Q: What is the target, and where is its site?

A: It is a Clostridiaceae protein, or possibly one domain of it, annotated as containing a Phage-Barnase-EndoU-ColicinE5/D-RelE like nuclease 3 domain. The site combines helices near its C-terminus with neighboring strands and loops. All structures and binding effects here are computed, and none has been checked by experiment.

Q: The target sequence is: MKGYIRVGKIHSKVARLAGFNANGDVFASPGVYKHIRKRHFKQLGQNAIDNMTAIMKSILSSPDFIGHDPEKGATSIELVKKAGPFILLALEVDTENNYIYVASLYPLTEGKICSRLHSGRLIPLTSISEFKHLEKKIL

The starting antibody Fv is: VH: QVQLQQSGAELMKPGASVKISCKATGYTFTNDLFEWVKQRPGHGLEWIGEILQGVNLTNYNEKFKGKATFTADTSSNTAYMQLSSLTSEDSAVYYCARRVYFGFGAMLYWGQGTSVTVSS VL: DIKMTQSPSSMYASLGERVTITCKASQDVKDHVSWFQQKPGKSPKTLIYRTSYLADGVPSRFSGSGSGQDYSLTISSLEYEDMGIYYCLQSYSMPSTFGSGTKLEIK

Folding the sequences together gives this model.
Amino acid sequence: MKGYIRVGKIHSKVARLAGFNANGDVFASPGVYKHIRKRHFKQLGQNAIDNMTAIMKSILSSPDFIGHDPEKGATSIELVKKAGPFILLALEVDTENNYIYVASLYPLTEGKICSRLHSGRLIPLTSISEFKHLEKKIL
Amino acid sequence: QVQLQQSGAELMKPGASVKISCKATGYTFTNDLFEWVKQRPGHGLEWIGEILQGVNLTNYNEKFKGKATFTADTSSNTAYMQLSSLTSEDSAVYYCARRVYFGFGAMLYWGQGTSVTVSS
Amino acid sequence: DIKMTQSPSSMYASLGERVTITCKASQDVKDHVSWFQQKPGKSPKTLIYRTSYLADGVPSRFSGSGSGQDYSLTISSLEYEDMGIYYCLQSYSMPSTFGSGTKLEIK
């Protein structure tokens, strides 16, 4: 697709842990950059807006927390990284065209991080080796 | 196996402060939610709050804001709760519990409890 | 705060009986309900997490069920070692809140 940027990958083990029904490459469309700027500029600020692709890539390579939107279930995965603020990268699968795309990027308050960890909407992560251990116990 | 070892019983005077420790042992020691629970005889169990150890985020039950303060030491895998300005109402058994995640389920593993007695 | 209304507050049952303890949440807690057993002088012990998952080392006579606002703990065949106080806990919304407990005694 013209203008689409590959920003990273969801590995099958991460997908299974999150209950996400897809794995593989993740793409950001030109439209999602416009959406993020329109909806989240006030909360993100200019520096984050100017560096959205780098932020998406950073979150995908080394997230601190994972989860999903309970309203969307298995077609969504959420990745969160602490990089000063806590920043959430929302991903979804396009079931018609069979690819993973960036749905949004926005910060979470410390209060929301705590409440989502408390409810289990988000779970903490530390490393790929801990993913392997958790997968073995869960799956 | 996750195990939590709490510090020993404390006899305290009114107005003093006490610090209770909760040392975790097991496979995963970072980025854990440590929960704190109060139990007085006849009053059941009350959730005090929690700390996410790896990033030191805290969340307090509004009832205990100003009374309880959580800290953690990642190098020793130990969470702490300090209770300030002790009164007789603070006399209780205090539990720590560790939230361990299994997918999007979480199980609590409990410490043995720490008895705090505030003398009149 | 979400209120967990636990019932009964106490009960007597005979060995081998099926026992059911219930908790009703004041709002939907999305299956984030745990059940604990506490024996005199001991810390709570997790029996069930996330509504229906049996904790390691807990006998299979224990089971949990429910959804939305209504949750239950069942002991299929009561044994002497099951005496104690049982608590539910919701962990969906902060603050986490416990039920008031159910004292289970053997006739």
């Amino acid at each position: 697709m013209k203008g689409y940027i590959r920003v990273g990958k969801i590995h099958s083990k991460v997908a299974r842990l999150a209950g996400f029904n897809a794995n593989g490459d993740v793409f950001a469309s030109p439209g999602v950059y416009k959406h993020i700027r329109k909806r989240h500029f006030k909360q993100l600020g200019q520096n984050a807006i100017d560096n959205m692709t780098a932020i998406m890539k950073s979150i995908l390579s080394s997230p601190d927390f994972i989860g999903h939107d309970p309203e969307k279930g298995a077609t969504s995965i959420e990745l969160v990284k602490k990089a000063g603020p806590f920043i959430l990268l929302a991903l979804e699968v396009d079931t018609e065209n069979n690819y993973i795309y960036v749905a949004s990027l926005y910060p979470l308050t410390e209060g929301k991080i705590c409440s989502r960890l408390h409810s289990g909407r988000l779970i903490p992560l530390t490393s790929i080796s801990e993913f392997k251990h958790l997968e073995k116990k869960i799956l | 196996q996750v195990q939590l070892q709490q510090s020993g019983a404390e006899l305290m005077k009114p107005g003093a402060s006490v610090k209770i420790s909760c040392k975790a042992t097991g496979y995963t020691f970072t980025n854990d939610l440590f929960e704190w629970v109060k139990q007085r005889p006849g009053h059941g169990l009350e959730w005090i709050g929690e700390i996410l150890q790896g990033v030191n985020l805290t969340n307090y039950n509004e009832k205990f804001k100003g009374k309880a303060t959580f800290t953690a030491d990642t190098s020793s895998n130990t969470a702490y709760m300090q209770l300030s300005s002790l009164t007789s109402e603070d006399s209780a058994v205090y539990y720590c519990a560790r939230r361990v995640y299994f997918g999007f389920g979480a199980m609590l593993y409990w410490g043995q409890g720490t008895s705090v007695t505030v003398s009149s | 705060d979400i209120k967990m209304t636990q019932s009964p507050s106490s009960m007597y049952a005979s060995l081998g009986e099926r026992v059911t303890i219930t908790c009703k949440a004041s709002q939907d807690v999305k299956d984030h309900v745990s059940w604990f057993q506490q024996k005199p002088g001991k810390s709570p012990k997790t029996l069930i997490y996330r509504t229906s998952y049996l904790a390691d080392g807990v006998p299979s006579r224990f089971s949990g069920s429910g959804s939305g606002q209504d949750y239950s703990l069942t002991i299929s065949s009561l044994e002497y070692e099951d005496m104690g106080i049982y608590y539910c806990l919701q962990s969906y919304s902060m603050p986490s809140t416990f039920g008031s407990g159910t004292k289970l005694e053997i006739k």

With each chain numbered sequentially, how do they meet?

A: Heavy-chain CDR-H2 lies against target F65, F86 and the helix spanning E110 to L117, while CDR-H3 reaches A18, I123 and P124. Heavy-chain E50 and light-chain S96 both hydrogen-bond to target H118.

Q: One variant pairs heavy-chain T28N with light-chain S96T. T28 grazes target E130, and S96 bonds to H118. My colleague expects weaker binding than the start. Is that so?

A: No, predicted binding is comparable, and the starting design stays. The variant has no reliable pose, so its contacts are unknown, though both swaps conserve polarity.

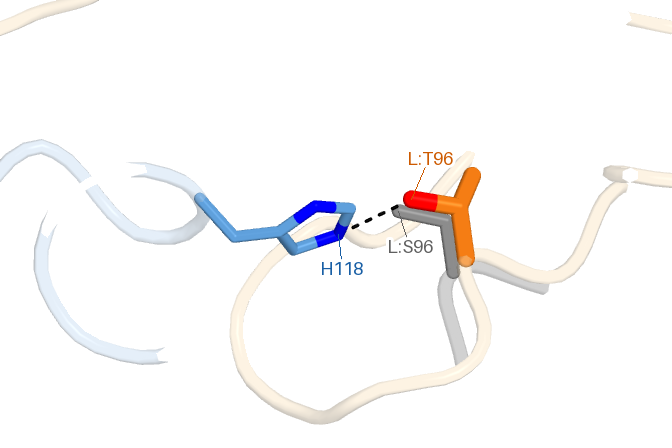
Light-chain S96T beside target H118, with the old side chain gray, the new one orange and target residues blue. These views use one predicted model apiece and draw its polar contacts as dashes; a bond that most other predictions lack is treated as absent in the text.

Q: Estimate the effect of heavy-chain F102L with light-chain M94Q. F102 brushes target K137 and I138, and M94 rests against H118.

A: It likely impairs binding. The complex is too uncertain to read. Glutamine may cover H118 less well than methionine, but the swaps cannot be separated.

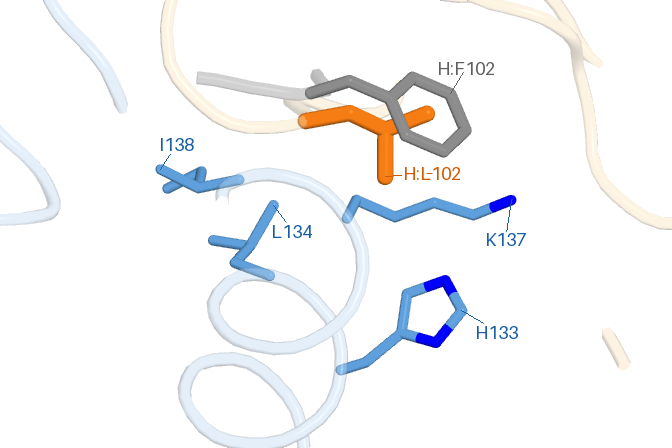
Heavy-chain F102L near target L134, K137 and I138.

Q: Summarise the consequence of heavy-chain L57N/G103L. L57 lies against target E110, I113 and C114, while G103 skims L17 and I138.

A: Predicted binding is essentially unaltered, so the start remains the best design so far. In a shifted pose, N57 keeps only E110, while L103 meets L17 and E130. Packing gained there and elsewhere may offset the loss along the helix.

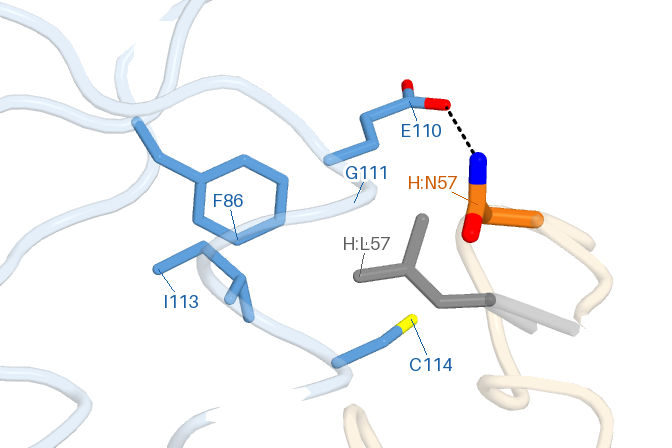
Heavy-chain L57N near target E110, I113 and C114.

Q: Heavy-chain L33 contacts target L117, and R99 lightly touches L117 and H118. Does L33Q/R99I bind more poorly, as my colleague thinks?

A: No, it is predicted to bind more strongly, and both swaps carry forward. Each new residue makes only light contact. The pose shifts, bringing heavy-chain V55 onto target F65 and L117, although heavy-chain Y101 loses its hydrogen bond to the L117 backbone. Removing a positive charge beside L117 and H118 may help, but neither swap is tested alone.

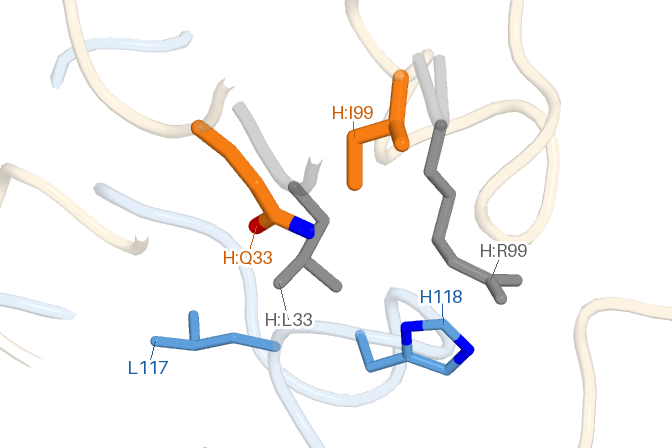
Heavy-chain L33Q/R99I beside target L117 and H118.

Q: In that design, heavy-chain F104 just reaches target S119, and light-chain H32 sits against S119, bonding to its backbone. What do you estimate for heavy-chain F104L with light-chain H32Y?

A: It likely improves binding and becomes the best design so far. L104 settles against target A18 and H68, and Y32 spreads across P70, S119 and R121. As the pose moves, heavy-chain E35 bonds to H118, I99 leans on it, and Y101 regains its backbone bond. Broader coverage and a better-enclosed H118 plausibly outweigh the contacts lost.

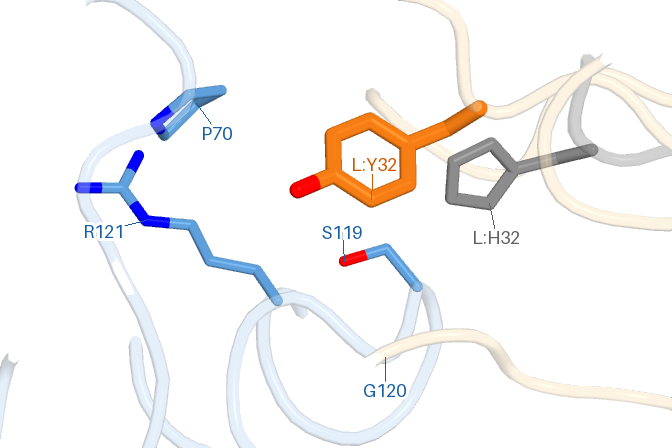
Light-chain H32Y near target P70, S119 and R121.

Q: Heavy-chain Y101 now bonds to the target L117 backbone and touches G120, I123 and P124, while light-chain Y32 covers P70, S119 and R121. What follows from heavy-chain Y101F with light-chain Y32H?

A: Greatly reduced binding is predicted. F101 keeps I123 and P124 but lacks the hydroxyl for that bond. H32 bonds to the S119 backbone yet gives up P70 and R121, and heavy-chain E35 and I99 lose H118. Either tyrosine, or both, may help seat the interface.

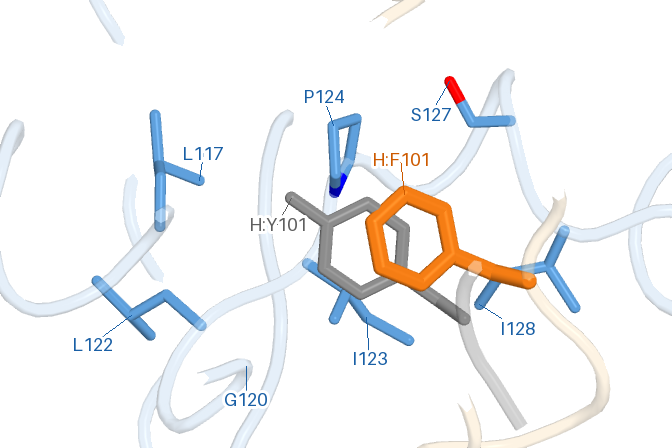
Heavy-chain Y101F near target L117, I123 and P124.

Q: Heavy-chain Q33 grazes target L117 and H118, and light-chain S91 grazes S115, H118 and S119. My colleague suspects heavy-chain Q33Y with light-chain S91D weakens binding. Does it?

A: Yes, the prediction is far weaker binding. No dependable pose emerges, so crowding by the ring or burial of the acid can only be guessed at.

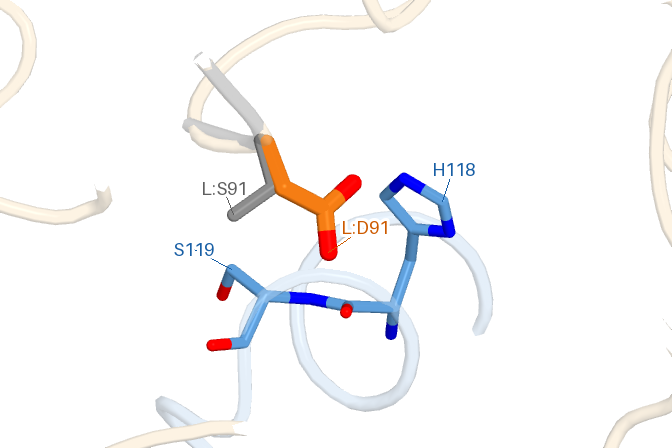
Light-chain S91D laid onto the earlier pose beside target H118 and S119.

Q: Does heavy-chain F29W/G105M improve, impair or maintain binding? F29 rests on target E130, and G105 brushes G120.

A: It likely impairs it. W29 only skims K136, and M105 finds no lasting partner. Heavy-chain Y101 loses L117 and I99 loses H118, suggesting that the added bulk disturbs the loops.

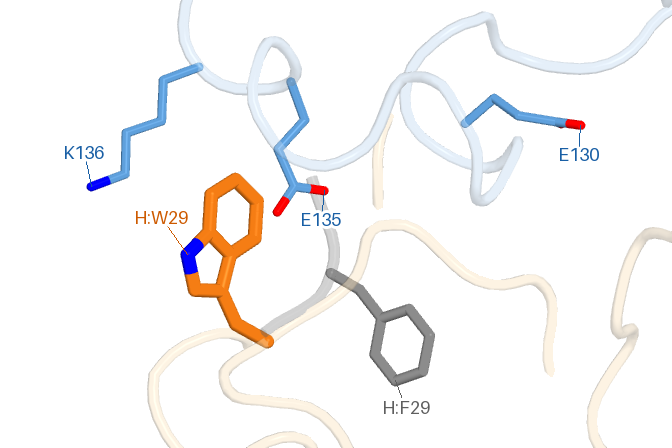
Heavy-chain F29W near target E130 and K136.

Q: Summarise heavy-chain L104E with light-chain S96E. L104 contacts target A18 and H68, and S96 nestles against H118 with a hydrogen bond.

A: Predicted binding drops sharply, and the variant cannot be placed with confidence. Both swaps put charge at close contacts, where shedding water is probably costly.

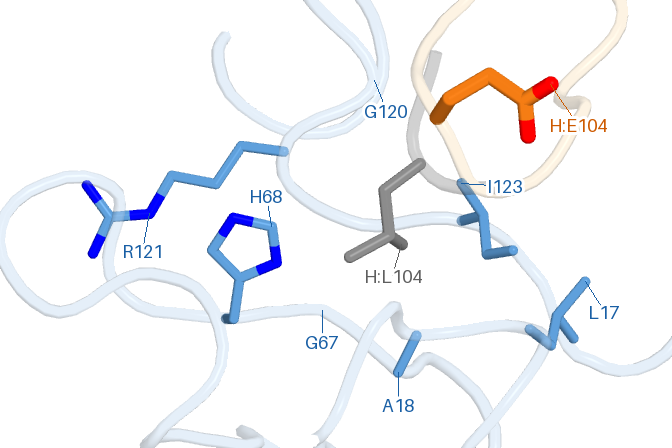
Heavy-chain L104E laid onto the earlier pose near target A18 and H68.

Q: Light-chain S91 lightly touches target S115, H118 and S119, and Y92 skims S119. Is my colleague right to expect poorer binding from S91D/Y92L?

A: Yes, much poorer in the prediction, with no trustworthy pose. S91D has now appeared in two heavy losses, which casts suspicion on an acid here without isolating it.

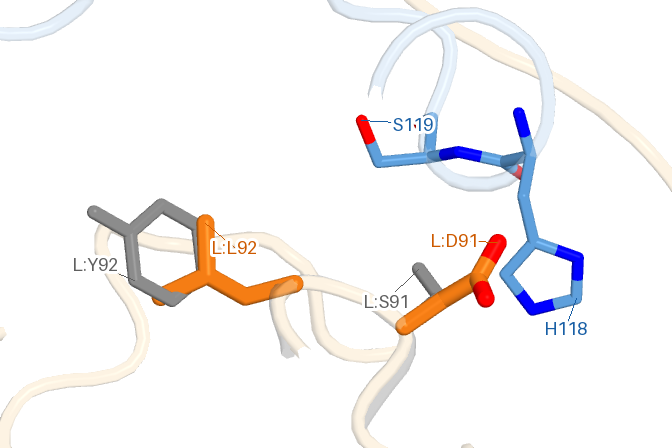
Light-chain S91D/Y92L laid onto the earlier pose beside target H118 and S119.

Q: Estimate heavy-chain A106E with light-chain S91T. A106 grazes target H118, S119 and G120, and S91 grazes S115, H118 and S119.

A: It likely impairs binding severely. E106 presses on G120, and T91 stays in light contact. Heavy-chain Q33 gains a bond to the L117 backbone, but E35 and I99 lose H118. There may be little spare room around this part of the target.

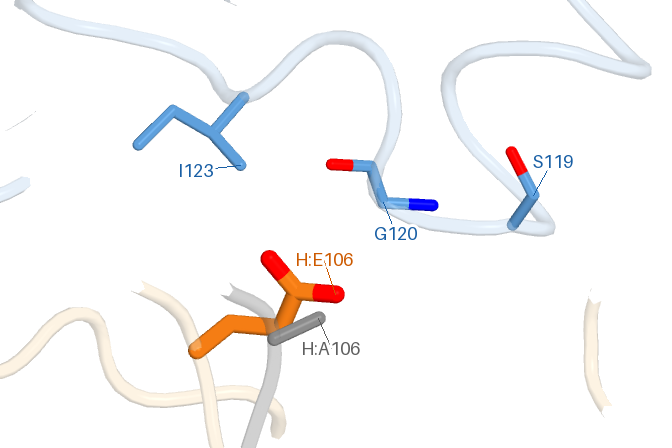
Heavy-chain A106E near target S119 and G120, with the old binder laid onto the new pose.

Q: Heavy-chain F102 currently lies against target L134, and light-chain S96 bonds to H118. What is the consequence of heavy-chain F102E with light-chain S96D?

A: Much weaker predicted binding, and an unresolved pose. Glutamate is a poor partner for leucine, and aspartate would add another acid around H118, already bonded to heavy-chain E35 and E50. Either could be responsible.

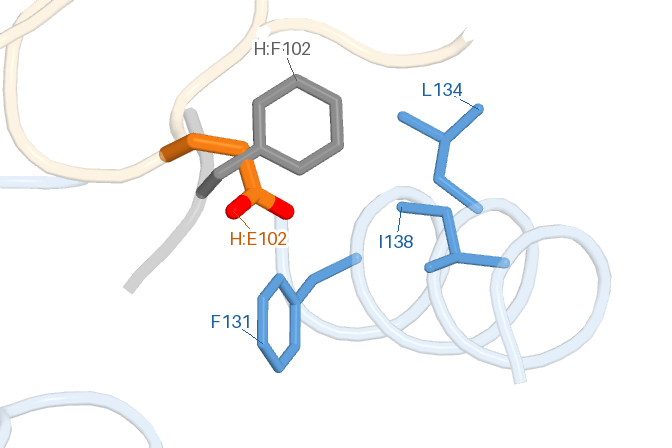
Heavy-chain F102E laid onto the earlier pose near target F131, L134 and I138.

Q: Heavy-chain V55 contacts target F65, F86 and I113, and F102 contacts L134. My colleague thinks V55L/F102L binds more poorly. Is that true?

A: No, it is predicted to bind more strongly and becomes the best design so far. L55 lies against F65 and F86, while L102 only brushes F131 and L134. Leucine may fit the aromatic patch better, but the contacts do not clearly explain the gain. F102L also featured in an earlier loss, so its partner swap or background seems to matter.

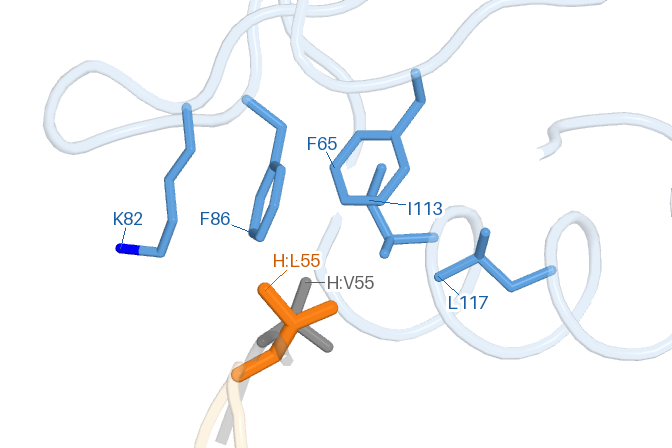
Heavy-chain V55L near target F65, F86 and I113.

Q: What is your estimate for heavy-chain G103P with light-chain Y32K? G103 skims target L17, I123 and F131, and Y32 covers P70, S119 and R121.

A: It likely impairs binding greatly. P103 grazes R16 and L17, and K32 retains only S119. Lysine loses the ring's coverage and brings positive charge near R121, while proline may constrain CDR-H3.

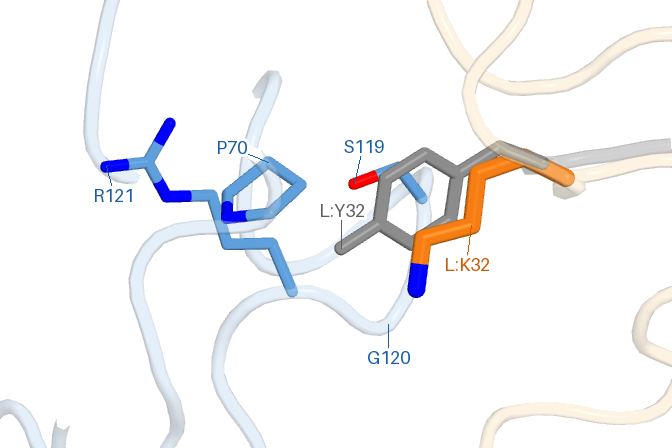
Light-chain Y32K near target P70, S119 and R121.

Q: Summarise heavy-chain L102W with light-chain S91Y. L102 brushes target F131 and L134, and S91 now sits against S119.

A: Strongly reduced binding is predicted. W102 reaches K137 and I138, and Y91 keeps S119, but light-chain Y32 loses R121 and S96 loses its packing against H118. The larger ring at 91 may displace its neighbors, though tryptophan could share the blame.

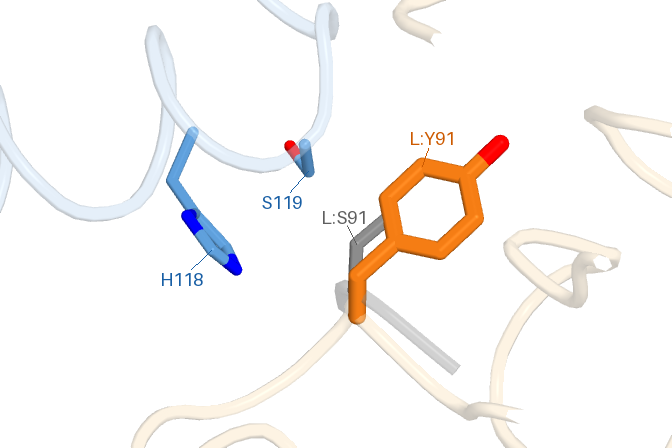
Light-chain S91Y beside target H118 and S119.

Q: Heavy-chain E35 hydrogen-bonds to target H118, and N59 touches C114. Does E35Y/N59M weaken binding, as my colleague believes?

A: Yes, the predicted loss is large. Yet Y35 bonds to both the side chain and backbone of H118, and M59 keeps C114. Light-chain S91 loses S119, but the contacts explain little. Extra hydrogen bonds may not make up for crowding or for losing the carboxylate.

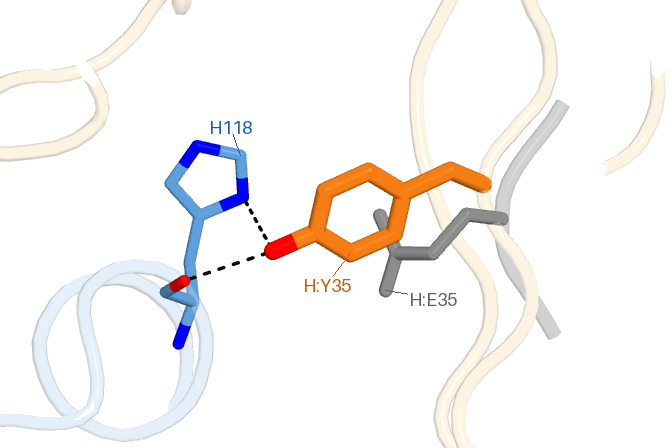
Heavy-chain E35Y beside target H118.

Q: Estimate heavy-chain G103R/A106K. G103 skims target L17, I123 and F131, and A106 skims the stretch from L117 to G120.

A: It likely impairs binding. R103 bonds to the R16 backbone and K106 to the H118 backbone, but heavy-chain E35 and I99 lose H118, and L55 loses F86. The long, charged side chains seem to win new bonds at the expense of established contacts.

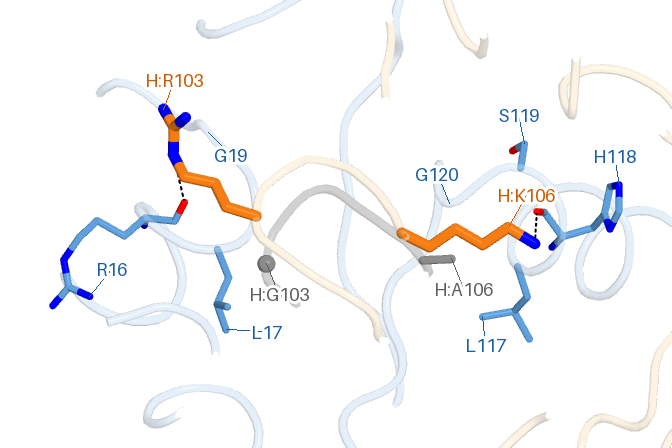
Heavy-chain G103R/A106K near target R16, L17 and H118.

Q: Which design comes out best overall?

A: The one carrying heavy-chain L33Q/V55L/R99I/F102L/F104L and light-chain H32Y. It is predicted to bind far better than the start, with a confidently modelled interface.

Its sequence is: VH: QVQLQQSGAELMKPGASVKISCKATGYTFTNDQFEWVKQRPGHGLEWIGEILQGLNLTNYNEKFKGKATFTADTSSNTAYMQLSSLTSEDSAVYYCARIVYLGLGAMLYWGQGTSVTVSS VL: DIKMTQSPSSMYASLGERVTITCKASQDVKDYVSWFQQKPGKSPKTLIYRTSYLADGVPSRFSGSGSGQDYSLTISSLEYEDMGIYYCLQSYSMPSTFGSGTKLEIK

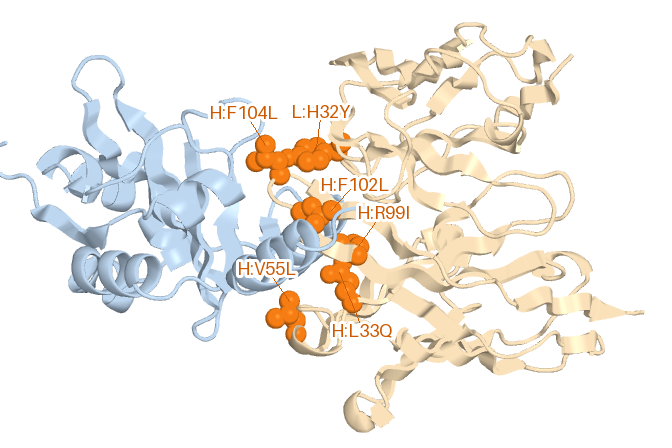
The final complex, with the target pale blue, the binder pale orange and side chains that differ from the start as orange spheres.

Q: What does this target want from a binder?

A: The predictions favor enclosing target H118, with hydrogen bonds from heavy-chain E35 and E50 and light-chain S96, and nonpolar cover from heavy-chain W47 and I99 and light-chain M94. They favor tyrosine at heavy-chain 101, for the L117 backbone, I123 and P124, and at light-chain 32, across P70, S119 and R121.

Leucines suit heavy-chain 52 and 57 along the target's C114 helix, 55 against F65 and F86, and 104 against A18. At the edges, heavy-chain T30 bonds to target E130, light-chain K30 pairs with E71, and light-chain R50 bonds to H68.

The predictions disfavor added bulk or charge around target H118 and S119, especially at light-chain 91 and heavy-chain 106, and acids at light-chain 96. Because swaps come in pairs, these preferences are inferences, but new contacts repeatedly fail to compensate when the hold on H118 loosens.